Scientist: The surface this nanobody covers is a patch of helices and adjoining loops on a Staphylococcus DUF1798 family protein, where hydrophobic side chains lie among acidic ones.

The target is: MYNDMIAVNQAIQQRFQLAKQGHTFNFETEIKPFVAKVDALVSSFKQQFHIVTSYPYFNSHKFNRFIQLIEEVSVECHYKNTSIKVFNDKIKVITHDLNYLKQMSEQKNV

The starting nanobody is: EVQLLESGGGLVQPGGSLRLSCAASGFTVYDSSMSWVRQAPGKGPEWVSGILRNQDITYYADSVKGRFTISRDNSKNTLYLQMNSLRAEDTAVYYCAKHKGYFPFDGNFEYRGQGTLVTVSS

Predicted complex (target, then binder):
Amino acid sequence: MYNDMIAVNQAIQQRFQLAKQGHTFNFETEIKPFVAKVDALVSSFKQQFHIVTSYPYFNSHKFNRFIQLIEEVSVECHYKNTSIKVFNDKIKVITHDLNYLKQMSEQKNV
Amino acid sequence: EVQLLESGGGLVQPGGSLRLSCAASGFTVYDSSMSWVRQAPGKGPEWVSGILRNQDITYYADSVKGRFTISRDNSKNTLYLQMNSLRAEDTAVYYCAKHKGYFPFDGNFEYRGQGTLVTVSS
């Protein structure tokens, strides 16, 4: 799950680079299928609510904020007019949280 | 209590314009993904346009792209649909819809209003 979310976070950043270079994404063939993949991963992550909110420093507010940020960037990455600073600030938070969550999930297995 | 009240429908000739309004109460429009859905007589609902919560990112069905504009006024807690270059096939009851989720791309919404009738006829 977290490896797939990390890969999606990287794909989001790659799409943003293309958008800033002037690429226009087609809604039906490019945006909608990508967002559907993100939504499926978010749905799987939501099923982990009780496990994730038991981790140190990952309460229900942070859980909901993490989901919100991923949803926002998964759409915002497709537009040239998205603020670079705001987008990158969101990506930094998402990336930090994914690294934390992956580490915590691997400690539970050991 | 969530309430959505559509207005601005009426009779208009082809090529004309109308602006639909959706006054919302019980929630903040800016904090919800919102859409317009229409239903022509004897047909199923058709998604028209959506706007993402907390962002000014909008989407349109191909049938209305370039003619319709979705917007909101946060100070009035109101969603709008500006409809230009209206055609007979735009005749429908138009519903404002509040989505539970982030993505406003389908008819999977949690609330809608009673609708406002738009008739495009010569």
């Amino acid at each position: 799950m977290y490896n797939d979310m990390i890969a999606v976070n990287q794909a989001i950043q790659q799409r943003f680079q293309l958008a800033k270079q002037g690429h226009t994404f087609n809604f039906e063939t490019e945006i909608k299928p990508f967002v559907a993949k993100v939504d499926a991963l978010v749905s799987s992550f939501k099923q982990q609510f009780h496990i994730v909110t038991s981790y140190p420093y990952f309460n229900s507010h942070k859980f909901n904020r993490f989901i919100q940020l991923i949803e926002e960037v998964s759409v915002e990455c497709h537009y040239k007019n998205t603020s670079i600073k705001v987008f990158n600030d969101k990506i930094k938070v998402i990336t930090h949280d994914l690294n934390y969550l992956k580490q915590m999930s691997e400690q539970k297995n050991v | 209590e969530v309430q959505l009240l559509e207005s601005g429908g009426g009779l208009v000739q082809p090529g004309g314009s109308l602006r639909l309004s959706c006054a919302a109460s019980g929630f903040t429009v800016y904090d919800s993904s919102m859409s317009w859905v229409r239903q022509a007589p004897g047909k199923g609902p058709e998604w028209v346009s959506g706007i993402l919560r907390n962002q000014d990112i909008t989407y349109y069905a191909d049938s209305v792209k370039g003619r319709f504009t979705i917007s909101r006024d946060n100070s009035k807690n109101t969603l709008y649909l500006q409809m230009n270059s209206l055609r007979a096939e735009d005749t429908a009851v138009y519903y404002c819809a509040k989505h539970k989720g982030y993505f406003p791309f389908d008819g999977n919404f949690e609330y809608r209003g009673q609708g406002t009738l738009v008739t495009v006829s010569s």

How do they meet?

Colleague: The nanobody's CDR2 and CDR3 loops cover target F27, V35, V75 and Y79, bordered by target D39, E71, E72 and E76. Numbering is sequential along each chain, without an antibody scheme. All structures and outcomes here are computed, and none has been confirmed by experiment.

Scientist: What does Q55->V + I57->V + F105->W do to the binder?

Colleague: In CDR2, Q55 hydrogen-bonds to target E76, and I57 lies against target V75 and Y79. In CDR3, F105 covers target F27 and V35. The variant ranks lower than the start. It has no reliable predicted placement, so contacts cannot explain why.

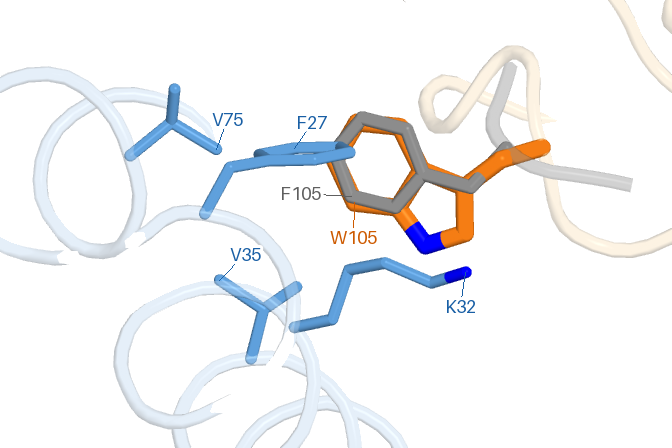
F105->W near target F27, K32, V35 and V75, with the old side chain gray, the new one orange and target residues blue. Here and below, any dashes link polar atoms that lie close in one sampled model; the description keeps to bonds found in a majority of the models.

Scientist: And I57->L + Y59->N + Y102->L?

Colleague: Alongside I57, CDR2's Y59 touches target F27 and V75 and hydrogen-bonds to Y79, while CDR3's Y102 rests on target E71, E72 and V75. Predicted affinity falls. The docking is uncertain, though losing two rings may leave too little hydrophobic cover.

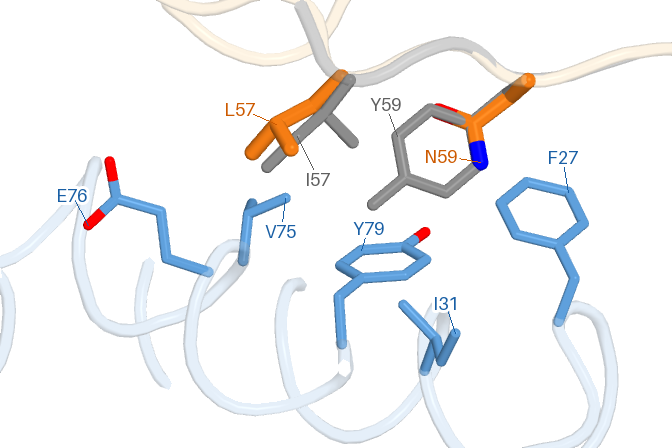
Y59->N and I57->L, laid onto the earlier pose, near target F27, V75 and Y79.

Scientist: What about just I57->V + F105->W?

Colleague: This changes the same contacts with target V75, Y79, F27 and V35 while retaining binder Q55. It is disfavored by the calculation, again without a dependable pose. The pair is therefore unfavorable even without Q55->V, and the start remains the running best.

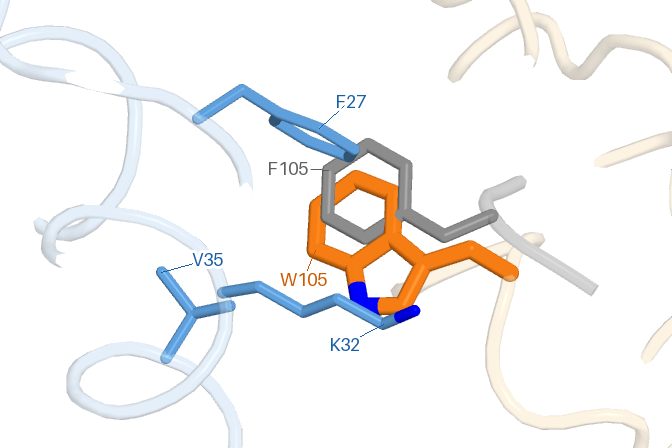
F105->W beside target F27, K32 and V35.

Scientist: How does R53->K + Y59->F + F103->Y fare?

Colleague: CDR2's R53 forms a salt bridge with target E71, Y59 bonds to target Y79, and CDR3's F103 sits among target V35, D39, E71 and V75. The variant ranks far higher and becomes the running best. The salt bridge and the Y79 bond disappear, but F59 keeps its packing, Y103 hydrogen-bonds to target S74, and binder framework D62 meets target E28. The lost polar links seem dispensable, though no single mutation can take the credit.

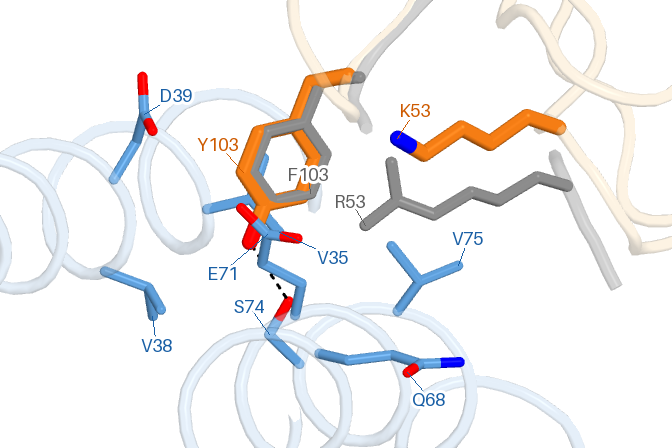
F103->Y and R53->K with target V35, D39, E71, S74 and V75.

Scientist: From there, F59->M + Y103->F + F105->W?

Colleague: F59 touches target F27 and V75, Y103 has its bond to target S74, and F105 meets target F27, K32 and V35. Predicted affinity rises, and all three mutations carry forward. M59 touches only F27 and the S74 bond goes, but W105 extends to V75. Binder I57 leaves V75, and binder Y102 bonds to target E76. Tryptophan appears in two earlier losses, so its value may depend on its neighbors, perhaps a flexible methionine making room.

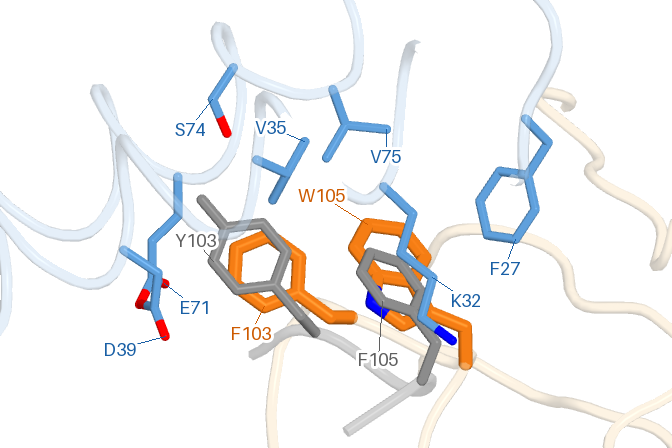
Y103->F and F105->W with target F27, V35, S74 and V75.

Scientist: What happens with M59->Y + K100->P + F103->Y?

Colleague: M59 rests on target F27 and F103 on target V35, E71 and V75, while CDR3's K100 has no lasting partner. This underperforms badly in silico. Hydrogen bonds form to target Y79 and S74, but binder Y102 loses its E76 bond and binder W105 leaves V75. Proline may distort the loop, or the tyrosines may crowd it.

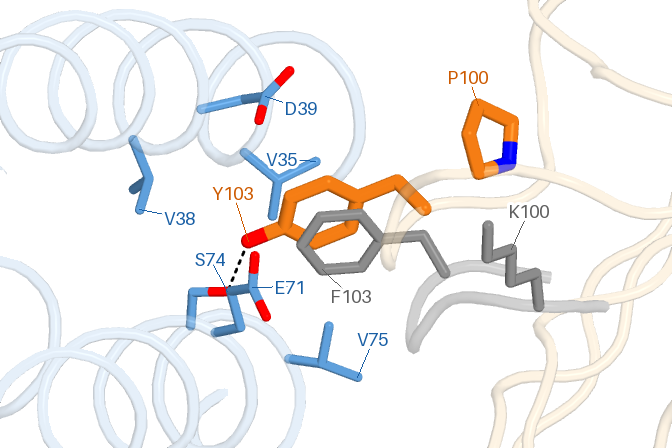
F103->Y and K100->P with target V35, D39, S74 and V75.

Scientist: And L52->V + I57->V + Y102->F?

Colleague: CDR2's L52 touches target V75, I57 now lies on target E76 and Y79, and Y102 bonds to E76. The variant ranks far lower. V52 only grazes V75, V57 contacts V75 and Y79, and F102 keeps the ring's packing without the bond. Trimming three neighboring side chains together may loosen the fit.

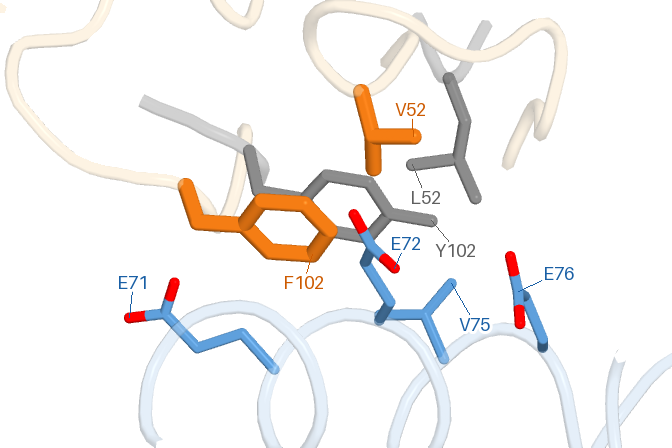
Y102->F and L52->V with target E71, E72, V75 and E76.

Scientist: What of Q55->Y + M59->Y + F103->K?

Colleague: Q55 bonds to target E76, M59 meets target F27, and F103 spans target V35, E71 and V75. Predicted affinity falls sharply. Y55 keeps the E76 bond, Y59 bonds to target Y79, and K103 pairs with target D39 but leaves E71 and V75. A salt bridge probably cannot replace the ring's hydrophobic cover.

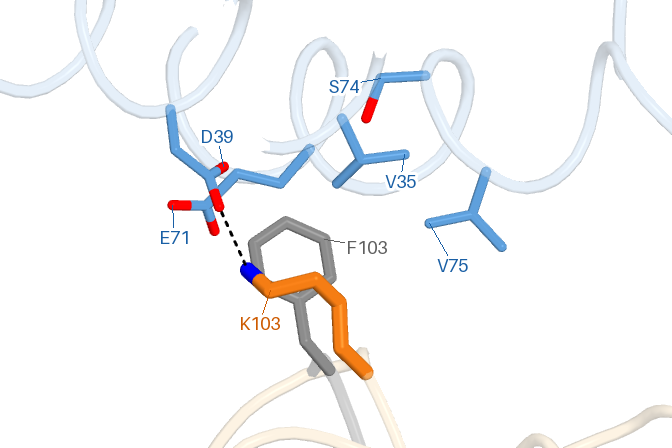
F103->K among target V35, D39, E71 and V75.

Scientist: Suppose the combination is L52->W + F103->K?

Colleague: Both old residues touch target V75. This ranks lower than the running best. W52 spreads over target E72, V75 and E76, bonding to the last, and binder K103 and K53 form salt bridges with target D39 and E72, respectively. Binder Y102 trades E72 and E76 for V35 and D39. The added polar links apparently do not repay that rearrangement.

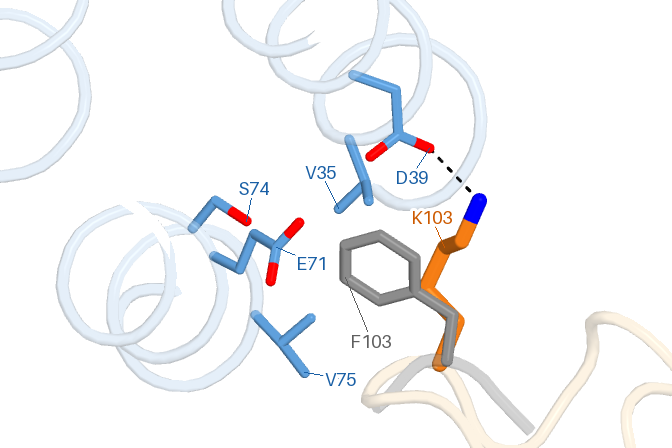
F103->K with target V35, D39, S74 and V75.

Scientist: How about M59->Y + F103->Y + W105->F?

Colleague: M59 and W105 share target F27, and F103 and W105 share target V35 and V75. The calculation strongly disfavors the variant. Y103 bonds to target S74, but F105 falls short of V75, and binder Y102 loses target E72 and E76. The S74 bond accompanies both gains and losses, so it seems not to decide the outcome.

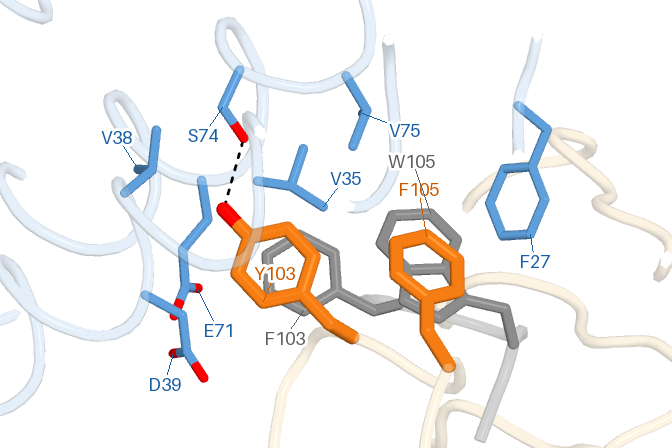
F103->Y and W105->F with target F27, V35, S74 and V75.

Scientist: What comes of L52->N + F103->M?

Colleague: L52 and F103 both lean on target V75, and F103 also on V35 and E71. Predicted affinity drops steeply. N52 merely brushes target E76, and M103 keeps only V35. Neither reaches V75, and uncovering that valine is a likely cost.

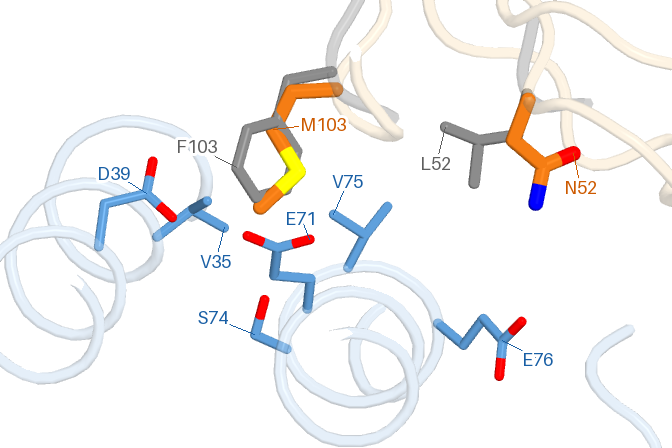
F103->M and L52->N with target V35, E71, V75 and E76.

Scientist: And Q55->N + M59->W + Y102->H?

Colleague: Q55 and Y102 both bond to target E76, Y102 also covers target E71, E72 and V75, and M59 touches target F27. This ranks far lower. W59 gains V75 and a bond to target Y79, but N55 scarcely reaches E76, and binder H102, L52 and W105 all lose V75. The bulky newcomer may displace its neighbors, and histidine offers less hydrophobic surface than tyrosine.

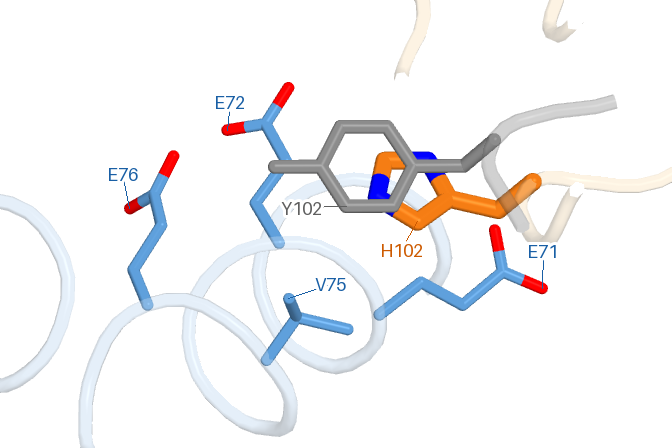
Y102->H beside target E71, E72, V75 and E76.

Scientist: What does L52->V + Q55->V do?

Colleague: L52 contacts target V75, and Q55 lies against target E76 and bonds to it. The variant outperforms the running best in silico and replaces it. Both valines only skim those partners, and binder Y102 loses its E76 bond, so the contacts do not explain the gain. Each mutation also appears in an earlier loss, both times with I57->V, which suggests that context matters.

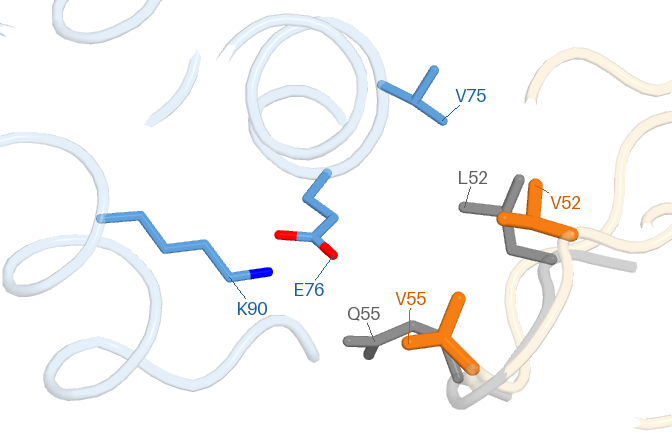
Q55->V and L52->V with target V75, E76 and K90.

Scientist: On that background, I57->T + F103->Y + W105->L?

Colleague: I57 lies on target E76 and Y79, F103 on target V35, D39, E71 and V75, and W105 on target F27, K32 and V35. Predicted affinity falls a long way. No trustworthy pose emerges, so lost hydrophobic bulk at 57 and 105 is only a possible reason.

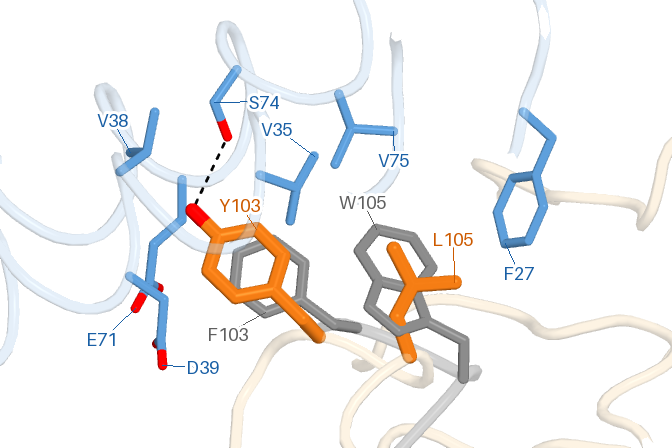
F103->Y and W105->L with target F27, V35, D39 and V75.

Scientist: What about Y102->K + W105->M?

Colleague: Y102 covers target E71, E72 and V75, and W105 covers target F27, K32 and V35. The variant is heavily disfavored by the calculation. The binder shifts, with K102 meeting V35 and pairing with target D39. M105 keeps only F27, which binder M59 and framework W47 both lose. The two rings probably help set the binder's orientation.

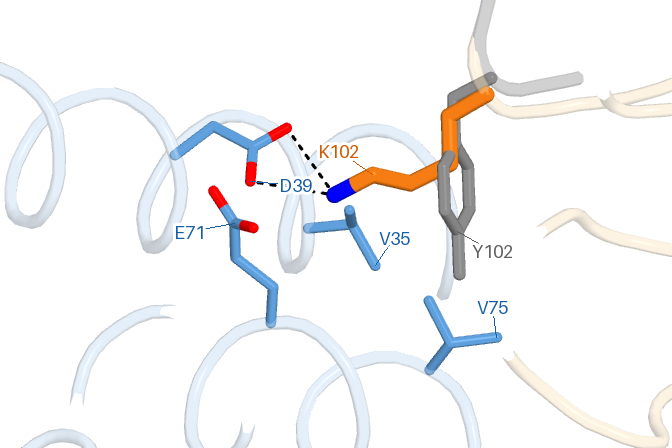
Y102->K, with the old binder laid onto the new pose, near target V35, D39, E71 and V75.

Scientist: And I57->W + Y102->H?

Colleague: I57 meets target E76 and Y79, next to Y102's patch around target V75. This ranks far lower, and its placement is unresolved. Tryptophan may be too large here, and histidine at 102 again accompanies a large loss, but neither effect is isolated.

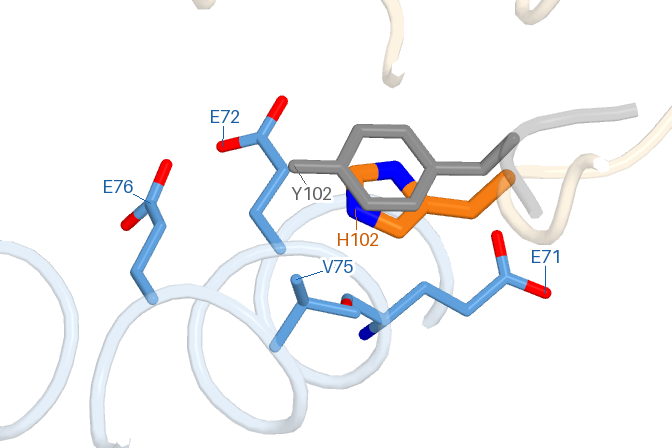
Y102->H with target E71, E72, V75 and E76.

Scientist: How does V29->I + K53->R + W105->F compare?

Colleague: CDR1's V29 and CDR2's K53 make no persistent contact, while W105 touches target F27, K32 and V35. The variant underperforms in silico. I29 and R53 find no steady partner, and F105 keeps the same ones. Binder Y102 regains its bond to target E76, while binder D62 loses one to target N26. The smaller ring may fill the site less well, though the contacts give no clear answer.

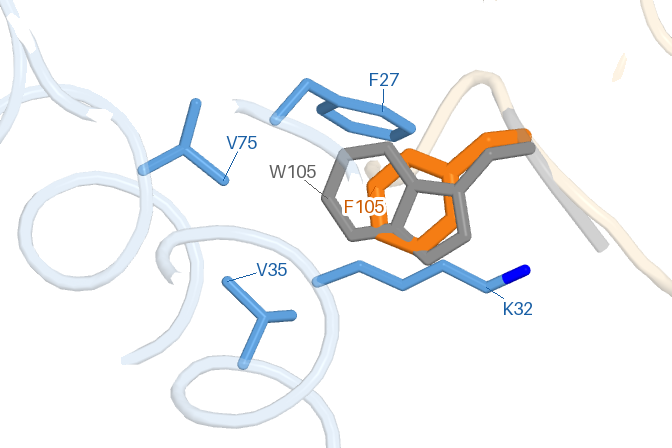
W105->F near target F27, K32, V35 and V75.

Scientist: What happens with F103->Y + W105->P + G107->L?

Colleague: F103 and W105 both touch target V35, and CDR3's G107 has no stable contact. Predicted affinity falls greatly, and no convincing pose remains. Proline removes the aromatic surface and restricts the backbone, and replacing glycine may strain the loop further.

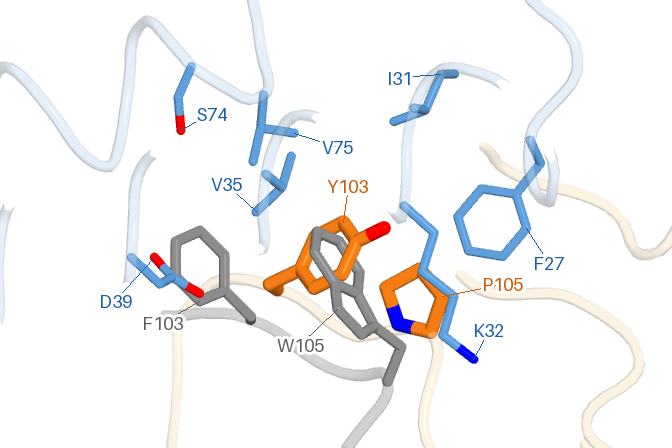
F103->Y and W105->P with target F27, K32, V35 and V75.

Scientist: And V52->L + I57->M + T58->E?

Colleague: In CDR2, V52 grazes target V75, I57 rests on target E76 and Y79, and T58 brushes Y79. The variant ranks far lower. L52 regains V75, M57 adds target T82, and E58 still hardly meets Y79. These contacts do not account for the loss, although extra negative charge near an acidic surface could contribute.

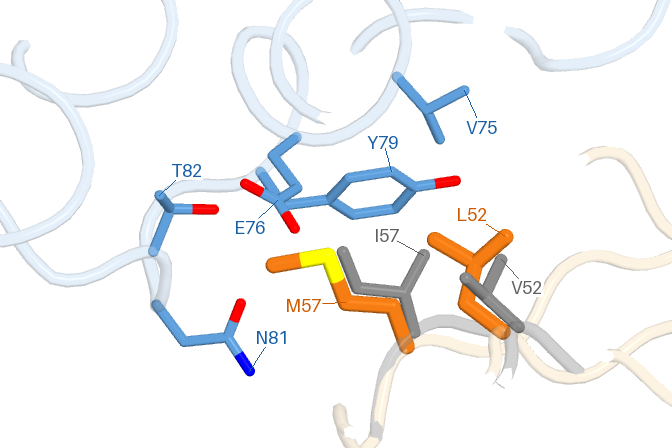
I57->M and V52->L with target V75, E76, Y79 and T82.

Scientist: Which design ranks highest overall?

Colleague: The one carrying L52->V + R53->K + Q55->V + Y59->M + F105->W, which ranks far above the start and has a confidently predicted interface.

Its sequence is: EVQLLESGGGLVQPGGSLRLSCAASGFTVYDSSMSWVRQAPGKGPEWVSGIVKNVDITMYADSVKGRFTISRDNSKNTLYLQMNSLRAEDTAVYYCAKHKGYFPWDGNFEYRGQGTLVTVSS

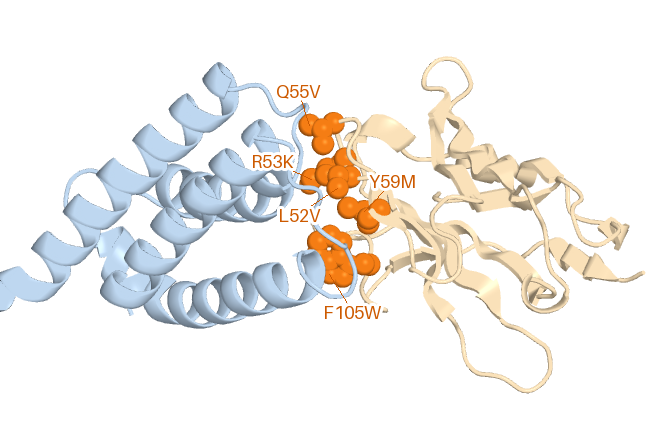
The whole final complex, with the target pale blue, the binder pale orange and side chains that differ from the start as orange spheres.

Scientist: So what does this target want from a binder?

Colleague: The predictions favor three aromatic side chains in CDR3: Y102 over target E71, E72 and V75, F103 among target V35, D39, E71 and V75, and W105 on target F27, K32 and V35. Around them, binder M59 and W47 cover target F27, binder I57 supplies a medium-sized hydrophobic group against target E76 and Y79, and binder D62 hydrogen-bonds to the target loop at N26 and E28. Small valines suit binder positions 52 and 55 when introduced together.

The predictions disfavor variants with nonaromatic residues at 102, 103 or 105, even when lysine gains a salt bridge, as well as those that replace I57 or put proline in CDR3. Because the mutations come in groups, these preferences are inferences. Overall, the calculation favors keeping target F27, V35 and V75 covered over adding polar bonds around them.